# Editing a minibinder against a bacterial thioredoxin family protein

The target was a thioredoxin family protein from bacteria.

Target sequence: MLKEINEACLDGFLVHPVAVLIFSSPWCTSCKKLATSLEGLCRRLESRVAFGMCDISANPSIPSKMQVFSVPALIVFKEGREVRRLQGQASEAEISKALEVYL

Starting minibinder sequence: MSAELLREALRRAKRIIRENGATYRITKSDDGREYEFEITSKKGKELYLLLKIDEDDNLYMFVGDKDEQVMSEIKNLDQIDKMLRFLQ

A model of the two together, with the target as the first chain:
Amino acid sequence: MLKEINEACLDGFLVHPVAVLIFSSPWCTSCKKLATSLEGLCRRLESRVAFGMCDISANPSIPSKMQVFSVPALIVFKEGREVRRLQGQASEAEISKALEVYL
Amino acid sequence: MSAELLREALRRAKRIIRENGATYRITKSDDGREYEFEITSKKGKELYLLLKIDEDDNLYMFVGDKDEQVMSEIKNLDQIDKMLRFLQ
Repeated sequence: MLKEINEACLDGFLVHPVAVLIFSSPWCTSCKKLATSLEGLCRRLESRVAFGMCDISANPSIPSKMQVFSVPALIVFKEGREVRRLQGQASEAEISKALEVYL
Repeated sequence: MSAELLREALRRAKRIIRENGATYRITKSDDGREYEFEITSKKGKELYLLLKIDEDDNLYMFVGDKDEQVMSEIKNLDQIDKMLRFLQ
């Protein structure tokens, strides 16, 4: 399950050695499809990767300071630092491949 | 000051939508800090627009369709025109 990320929990989420943050909004069907397609990957990697989701309409300051200006979008963090971002719809395979080098 | 900017942004957005042959339905939140538009473009495409003042008194605008949405912090009214240019 993807953890809901807001201002209160963001810092704790980013402490994880490898974290993936997905940016979404309530009226974004493609964002919901992306989150659903990642449930299997999330379960397989739950001991090594923290997966979270940020609703940009509820938490606009988070995407703003990370310079995320459109959804769907995804950022990979290693040791709290951004190492990769994917813009637009991405497949589980693309995301898994992007994570591979940081595991 | 952001409440005034919100009111002006609403007026500007409504004008642009109507002038480009689109229609809309608008919903206001209970606290008056969020206005959501359901827009039907001239060609029948459904779009969503949100104007929101956050807890730090910053105005944000979100606009897009079911496949992609963009957001921006709004600091002046020209940004409304830019974000809605695709209707023109």

All structures and binding outcomes here were predicted by computation, and none was measured in an assay.

1. V70F was predicted to be favorable for binding. In the binder's fifth strand, valine had rested against target S70, and phenylalanine met that same residue. A broader side chain may have covered it better, but the contacts alone did not explain the gain. This variant became the parent, the design on which further edits were made.

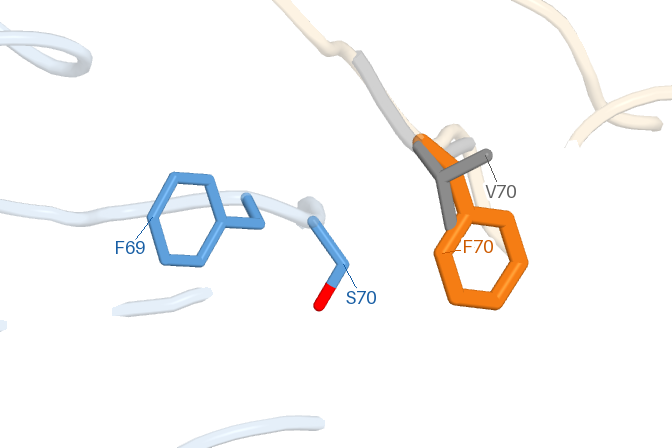
V70F near target F69 and S70, with the old side chain in gray, the new one in orange and target residues in blue. Only one of the repeated predictions is pictured each time, with dashes for its possible hydrogen bonds; some don't hold up in repeat predictions, and the text doesn't count them.

2. Introducing Y48N gave tighter predicted binding. Both tyrosine and asparagine at this third-strand position touched target W27, but now binder E36 reached the tryptophan too. Removing the bulky ring may have let neighboring side chains settle around W27. The edit was carried forward.

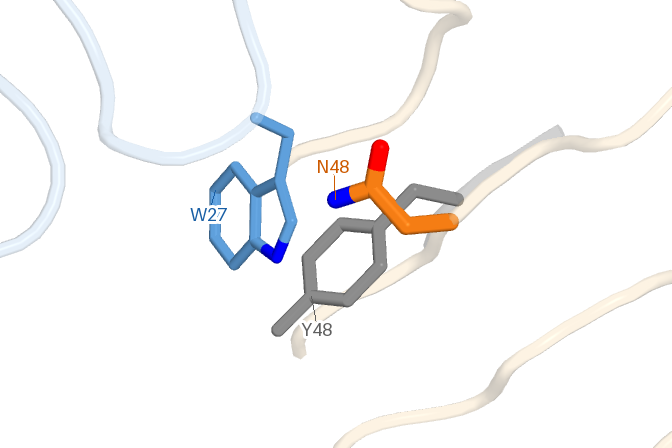
Y48N beside target W27.

3. The F62L+Q69V variant was expected to bind more avidly than the parent. In the fourth strand, leucine kept phenylalanine's contacts with target I56 and S57 and added W27. In the fifth, valine retained glutamine's contacts with target W27 and V71, including the backbone hydrogen bond to V71, and added S25. Nearby, binder E68 gained a hydrogen bond to target S70, while binder M71 traded side-chain contact with target F69 for S64. Compact nonpolar groups plausibly suited this largely hydrophobic patch, although neither edit could be credited alone. Both entered the parent.

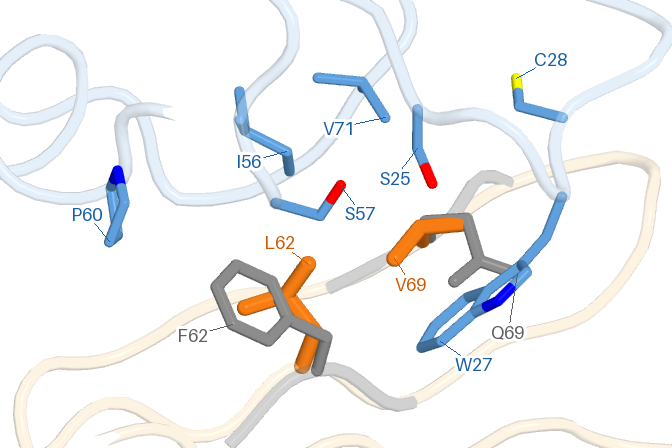
F62L+Q69V among target S25, W27, I56, S57 and V71.

4. Under V69Y, the modelled interface became much weaker. Tyrosine preserved the backbone hydrogen bond to target V71 and still touched W27, but it lost valine's packing against S25 and V71 and met C28 instead. The ring was probably too large for valine's place. A new hydrogen bond from binder K52 to the backbone of target A58 did not make up for this, and valine stayed.

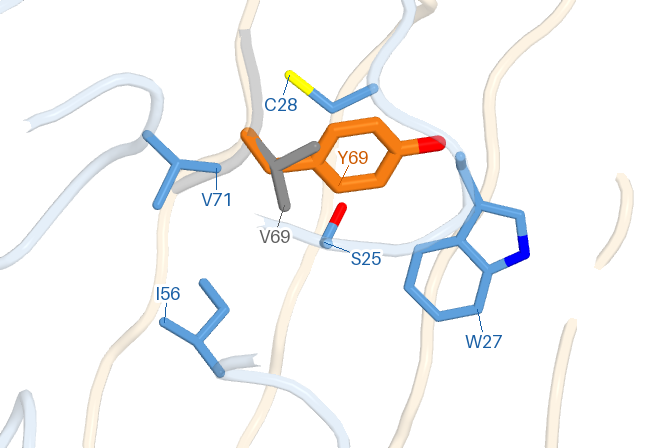
V69Y among target S25, W27, C28 and V71.

5. Between the parent and the E68R variant, neither was the better predicted binder. Arginine, like glutamate, lay against target S70 and hydrogen-bonded to it, and binder K52 again reached the backbone of target A58. A serine hydroxyl can donate or accept a hydrogen bond, which may explain why either charge served. The parent was kept.

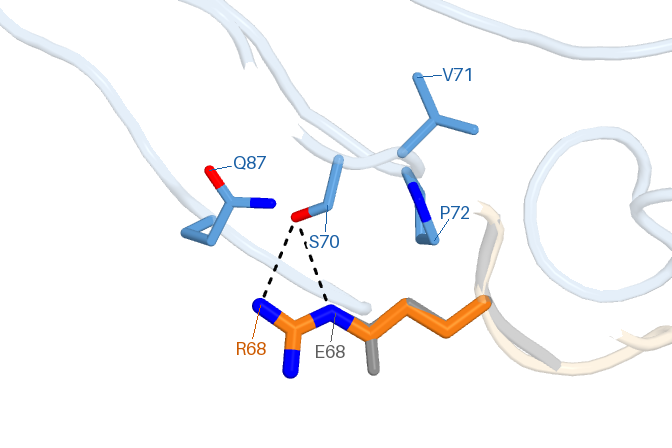
E68R near target S70, V71 and P72.

6. With K66R in place, the binder was predicted to hold the target about as well as before. This loop position made backbone-to-backbone hydrogen bonds with target T29 and S30 with either residue. Arginine added another hydrogen bond to T29, but an exposed bond competes with water and often contributes little. Lysine remained.

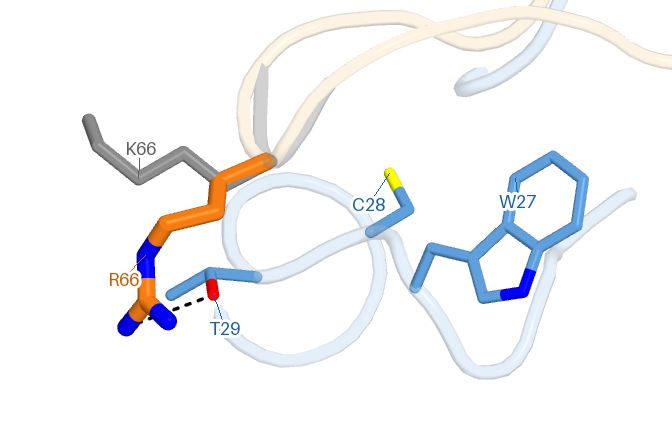
K66R near target W27, C28 and T29.

7. F70Y was neutral for computed binding. Tyrosine lay against target S70 just as phenylalanine had, and its added hydroxyl found no new partner on the target. The edit was not kept.

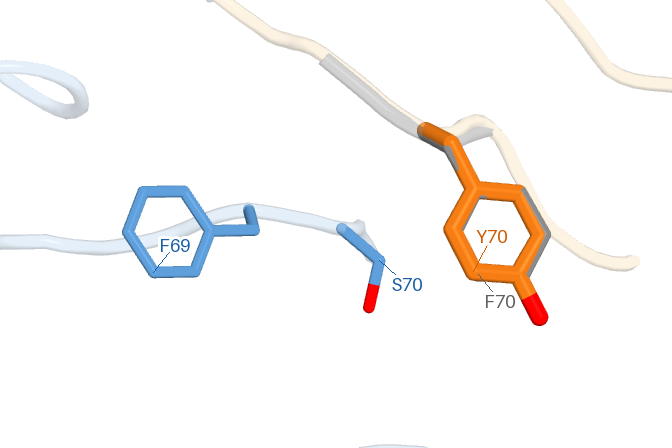
F70Y beside target F69 and S70.

8. Introducing Y60V loosened predicted binding. From the binder's fourth strand, tyrosine had spanned target P60 and S64, whereas valine reached only P60. Binder D54 also came into contact with that proline, without restoring the loss. Aromatic rings stack well against proline, and valine probably covered too little of this target helix. The parent kept its tyrosine.

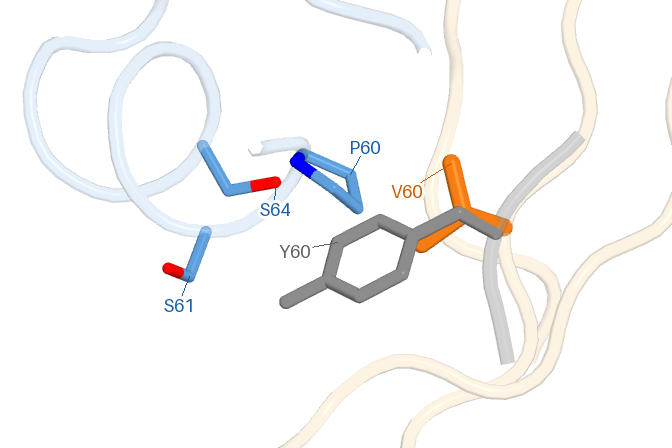
Y60V near target P60, S61 and S64.

9. The M71F variant was expected to bind much as the parent did. In the fifth strand, phenylalanine reproduced methionine's contacts with target I56, P60, P63 and S64, along with the backbone hydrogen bond to target F69. Binder E73 gained a hydrogen bond to target S64, while binder E68 lost its packing against target S70. This site seemed to have room for a ring but no preference for one, and the edit was dropped.

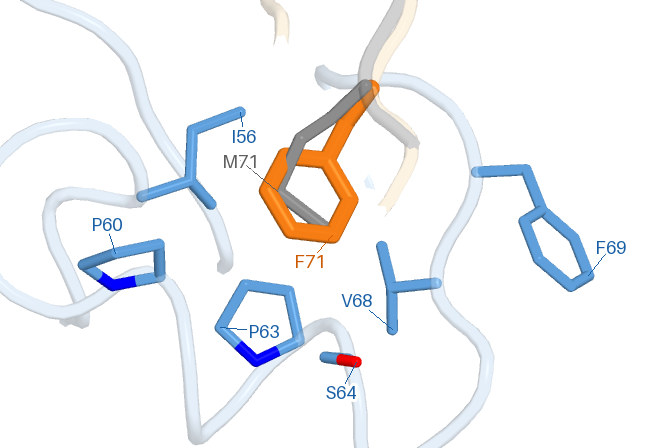
M71F among target I56, P60, P63, S64 and F69.

10. Under K66E+F70S, the modelled interface was neither stronger nor weaker. Glutamate preserved the loop's backbone bonds to target T29 and S30 despite the reversed charge. Serine only grazed target F69 and S70, where phenylalanine had sat firmly against S70. Unless the two edits offset each other, the ring at binder position 70 was dispensable in this parent, a reason not to read the first variant's gain as a need for bulk. Neither edit was retained.

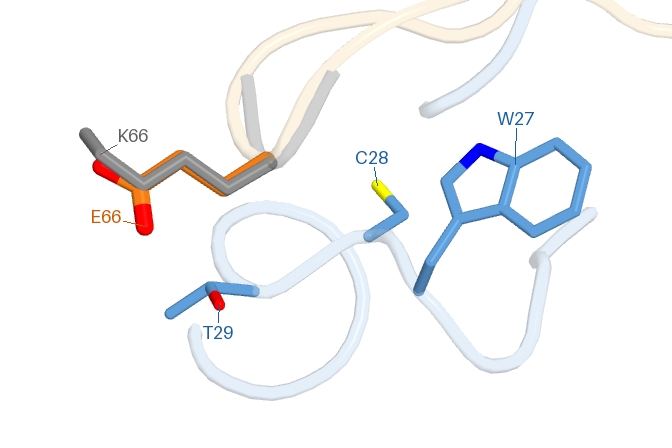
The K66E edit near target W27, C28 and T29.

11. Of the parent and the K66F+V69F variant, the parent was by far the better predicted binder. Phenylalanine at binder position 66 kept the loop's backbone bonds and added contact with target T29. At position 69, the ring kept the backbone bond but gave up packing against target S25 and V71 and met C28, as tyrosine had. Binder L62 also lost target W27, and binder E68 lost target S70. The resemblance to V69Y pointed to crowding at position 69, although a contribution from K66F could not be excluded. Both edits were discarded.

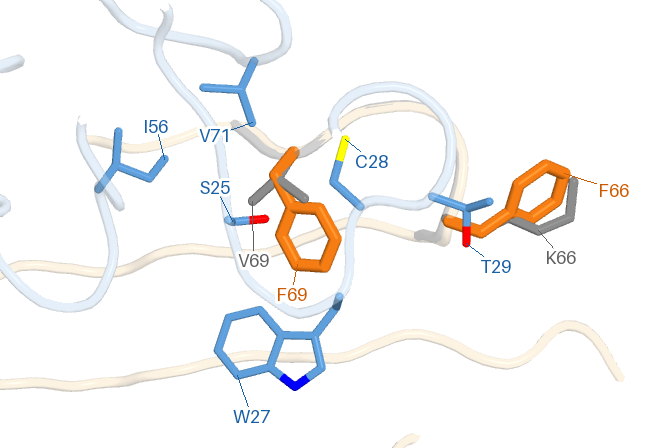
K66F+V69F near target S25, W27, C28, T29 and V71.

12. With V69I in place, predicted binding stayed about the same. Isoleucine lost contact with target S25 but still nestled against W27 and V71 and kept the backbone bond. This suggested that S25 was dispensable, and that the aromatic residues had suffered more from their bulk and the lost packing against target V71. Valine was retained.

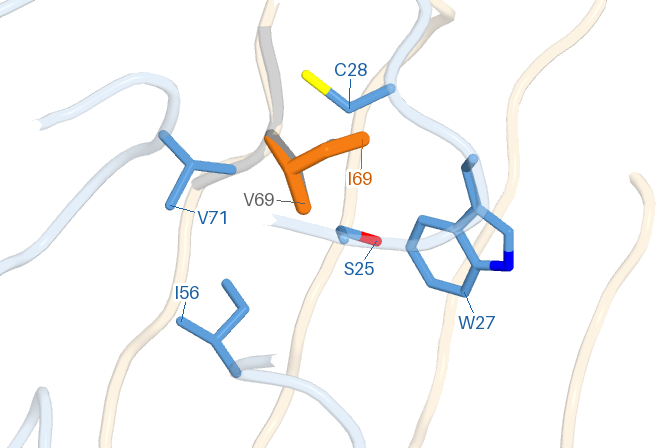
V69I among target S25, W27 and V71.

13. M71I+F86R was predicted to be favorable for binding. Isoleucine kept methionine's contacts with target I56 and P60, gave up P63 and S64, and added side-chain contact with target F69 alongside the existing backbone bond. Binder Y60 gained target S61, and binder E73 formed a hydrogen bond to target S64. Position 86, in the binder's second helix, made no lasting target contact before or after. A beta-branched residue favors strand geometry and may have steadied the pairing with the target, but an indirect effect of F86R was also possible. Both edits passed into the parent.

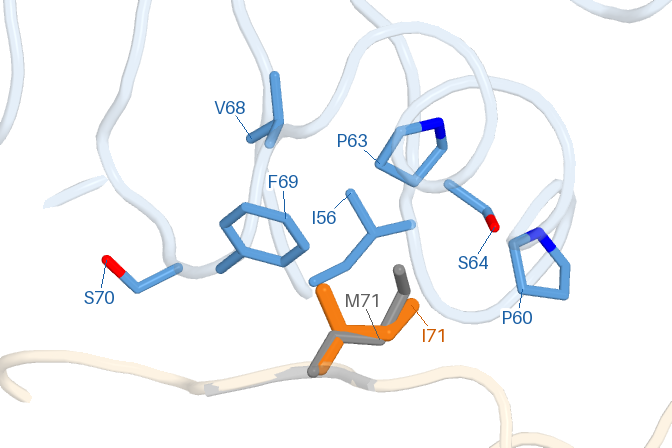
The M71I edit among target I56, P60, P63, S64 and F69.

14. Introducing Q79N+L84M left predicted binding steady. Both positions lay in the binder's second helix, and neither the old residues nor their conservative replacements had sustained contact with the target. The parent was unchanged.

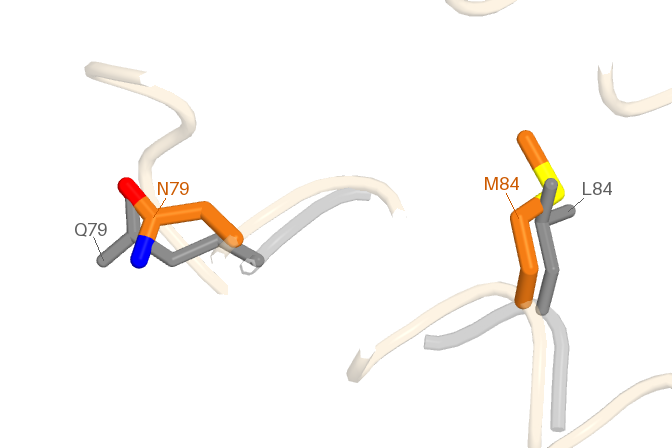
Q79N+L84M, with no target residue close enough to be drawn.

15. The E73R variant was expected to bind about as avidly as the parent. Glutamate in the fifth strand had hydrogen-bonded to target S64, which arginine only brushed. That bond therefore seemed to be worth little. Glutamate stayed.

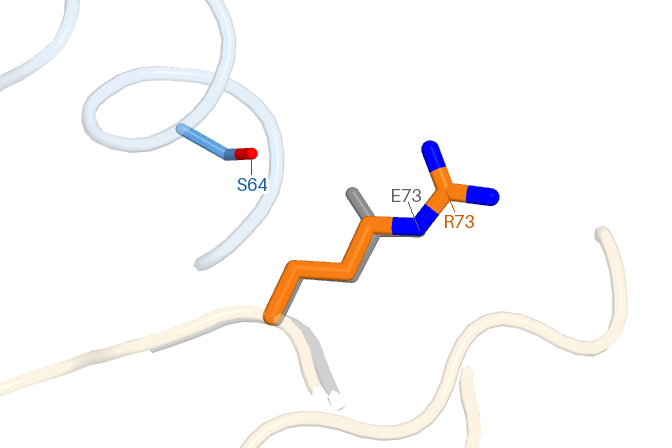
E73R beside target S64.

16. Under A3R, the computed interface grew neither stronger nor weaker. The position sat in the binder's first helix, away from the target, and the longer, charged side chain found no consistent contact there. The edit was not carried forward.

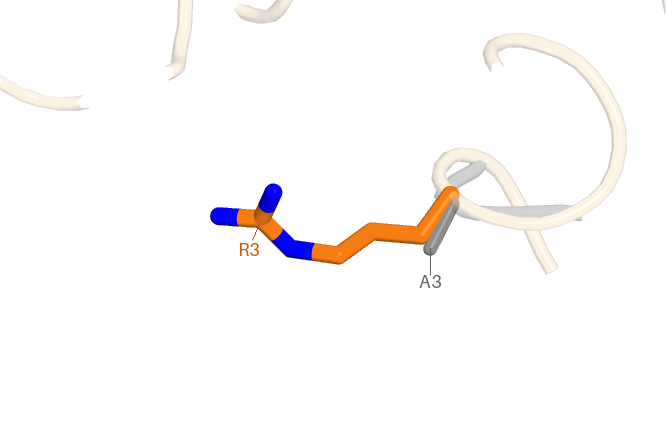
A3R, with no target residue close enough to be drawn.

17. Between the parent and the K82E variant, the predictions favored neither. Both lysine and glutamate at this second-helix position stayed clear of the target, so the charge reversal presumably had little to act on. Lysine was kept.

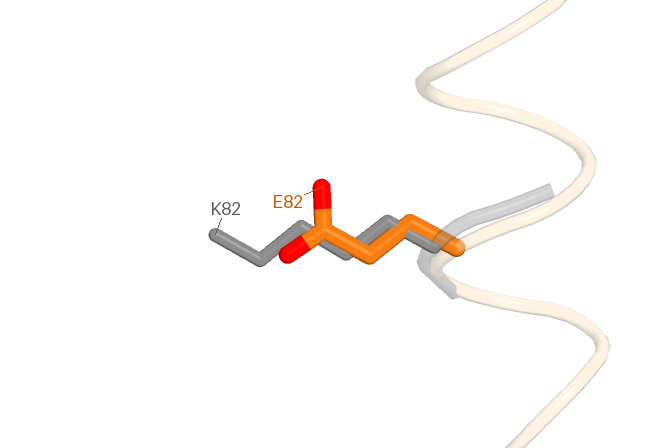
K82E, with no target residue close enough to be drawn.

18. With K66Q in place, the binder was predicted to bind as before. The loop's backbone bonds to target T29 and S30 persisted, and binder Y60 regained contact with target S64. As with arginine and glutamate, the main chain appeared to do the work at this position. The parent stood.

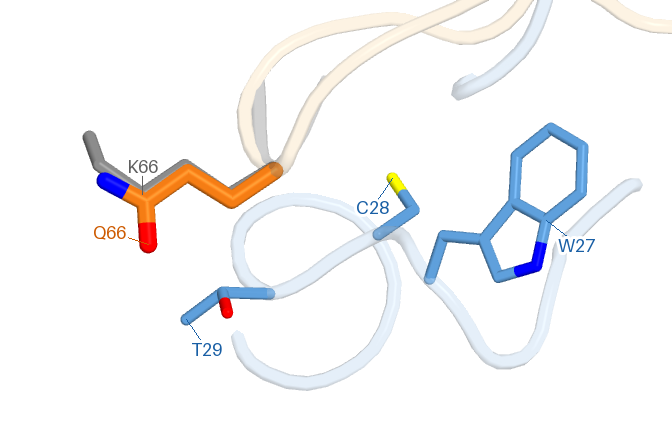
K66Q near target W27, C28 and T29.

The best design overall was the variant from step 13, carrying Y48N+F62L+Q69V+V70F+M71I+F86R. Its interface was modelled with confidence, and it was predicted to bind far better than the starting design.

Final sequence: MSAELLREALRRAKRIIRENGATYRITKSDDGREYEFEITSKKGKELNLLLKIDEDDNLYMLVGDKDEVFISEIKNLDQIDKMLRRLQ

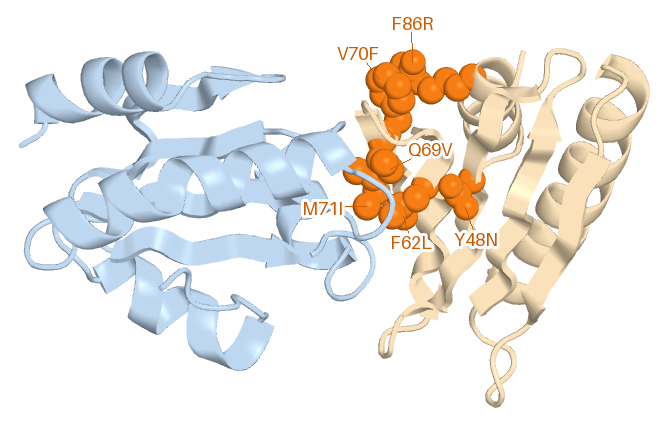
The whole final complex, with the target in pale blue, the binder in pale orange and side chains that differ from the start as orange spheres.

For this target, the predictions favored a binder strand paired with the target's backbone, binder position 69 with target V71 and binder position 71 with target F69. Position 69 called for a compact aliphatic side chain, valine or isoleucine, against target W27 and V71. Position 71 accepted several hydrophobic residues against target I56 and P60, with isoleucine in the best design. Target W27 was also surrounded by binder E36, N48, L50 and L62, and asparagine was preferred to tyrosine at 48. At binder position 60, tyrosine's broad cover of the helix around target P60 was favored.

The binder's loop at 66 and 67 held target T29 and S30 through its backbone, and position 66 tolerated positive, negative or neutral polar side chains. Positions 68 and 73 accepted either charge. At 70, phenylalanine was preferred to valine, though a ring did not appear essential. The predictions argued against shrinking binder Y60 to valine and, most strongly, against an aromatic ring at binder position 69.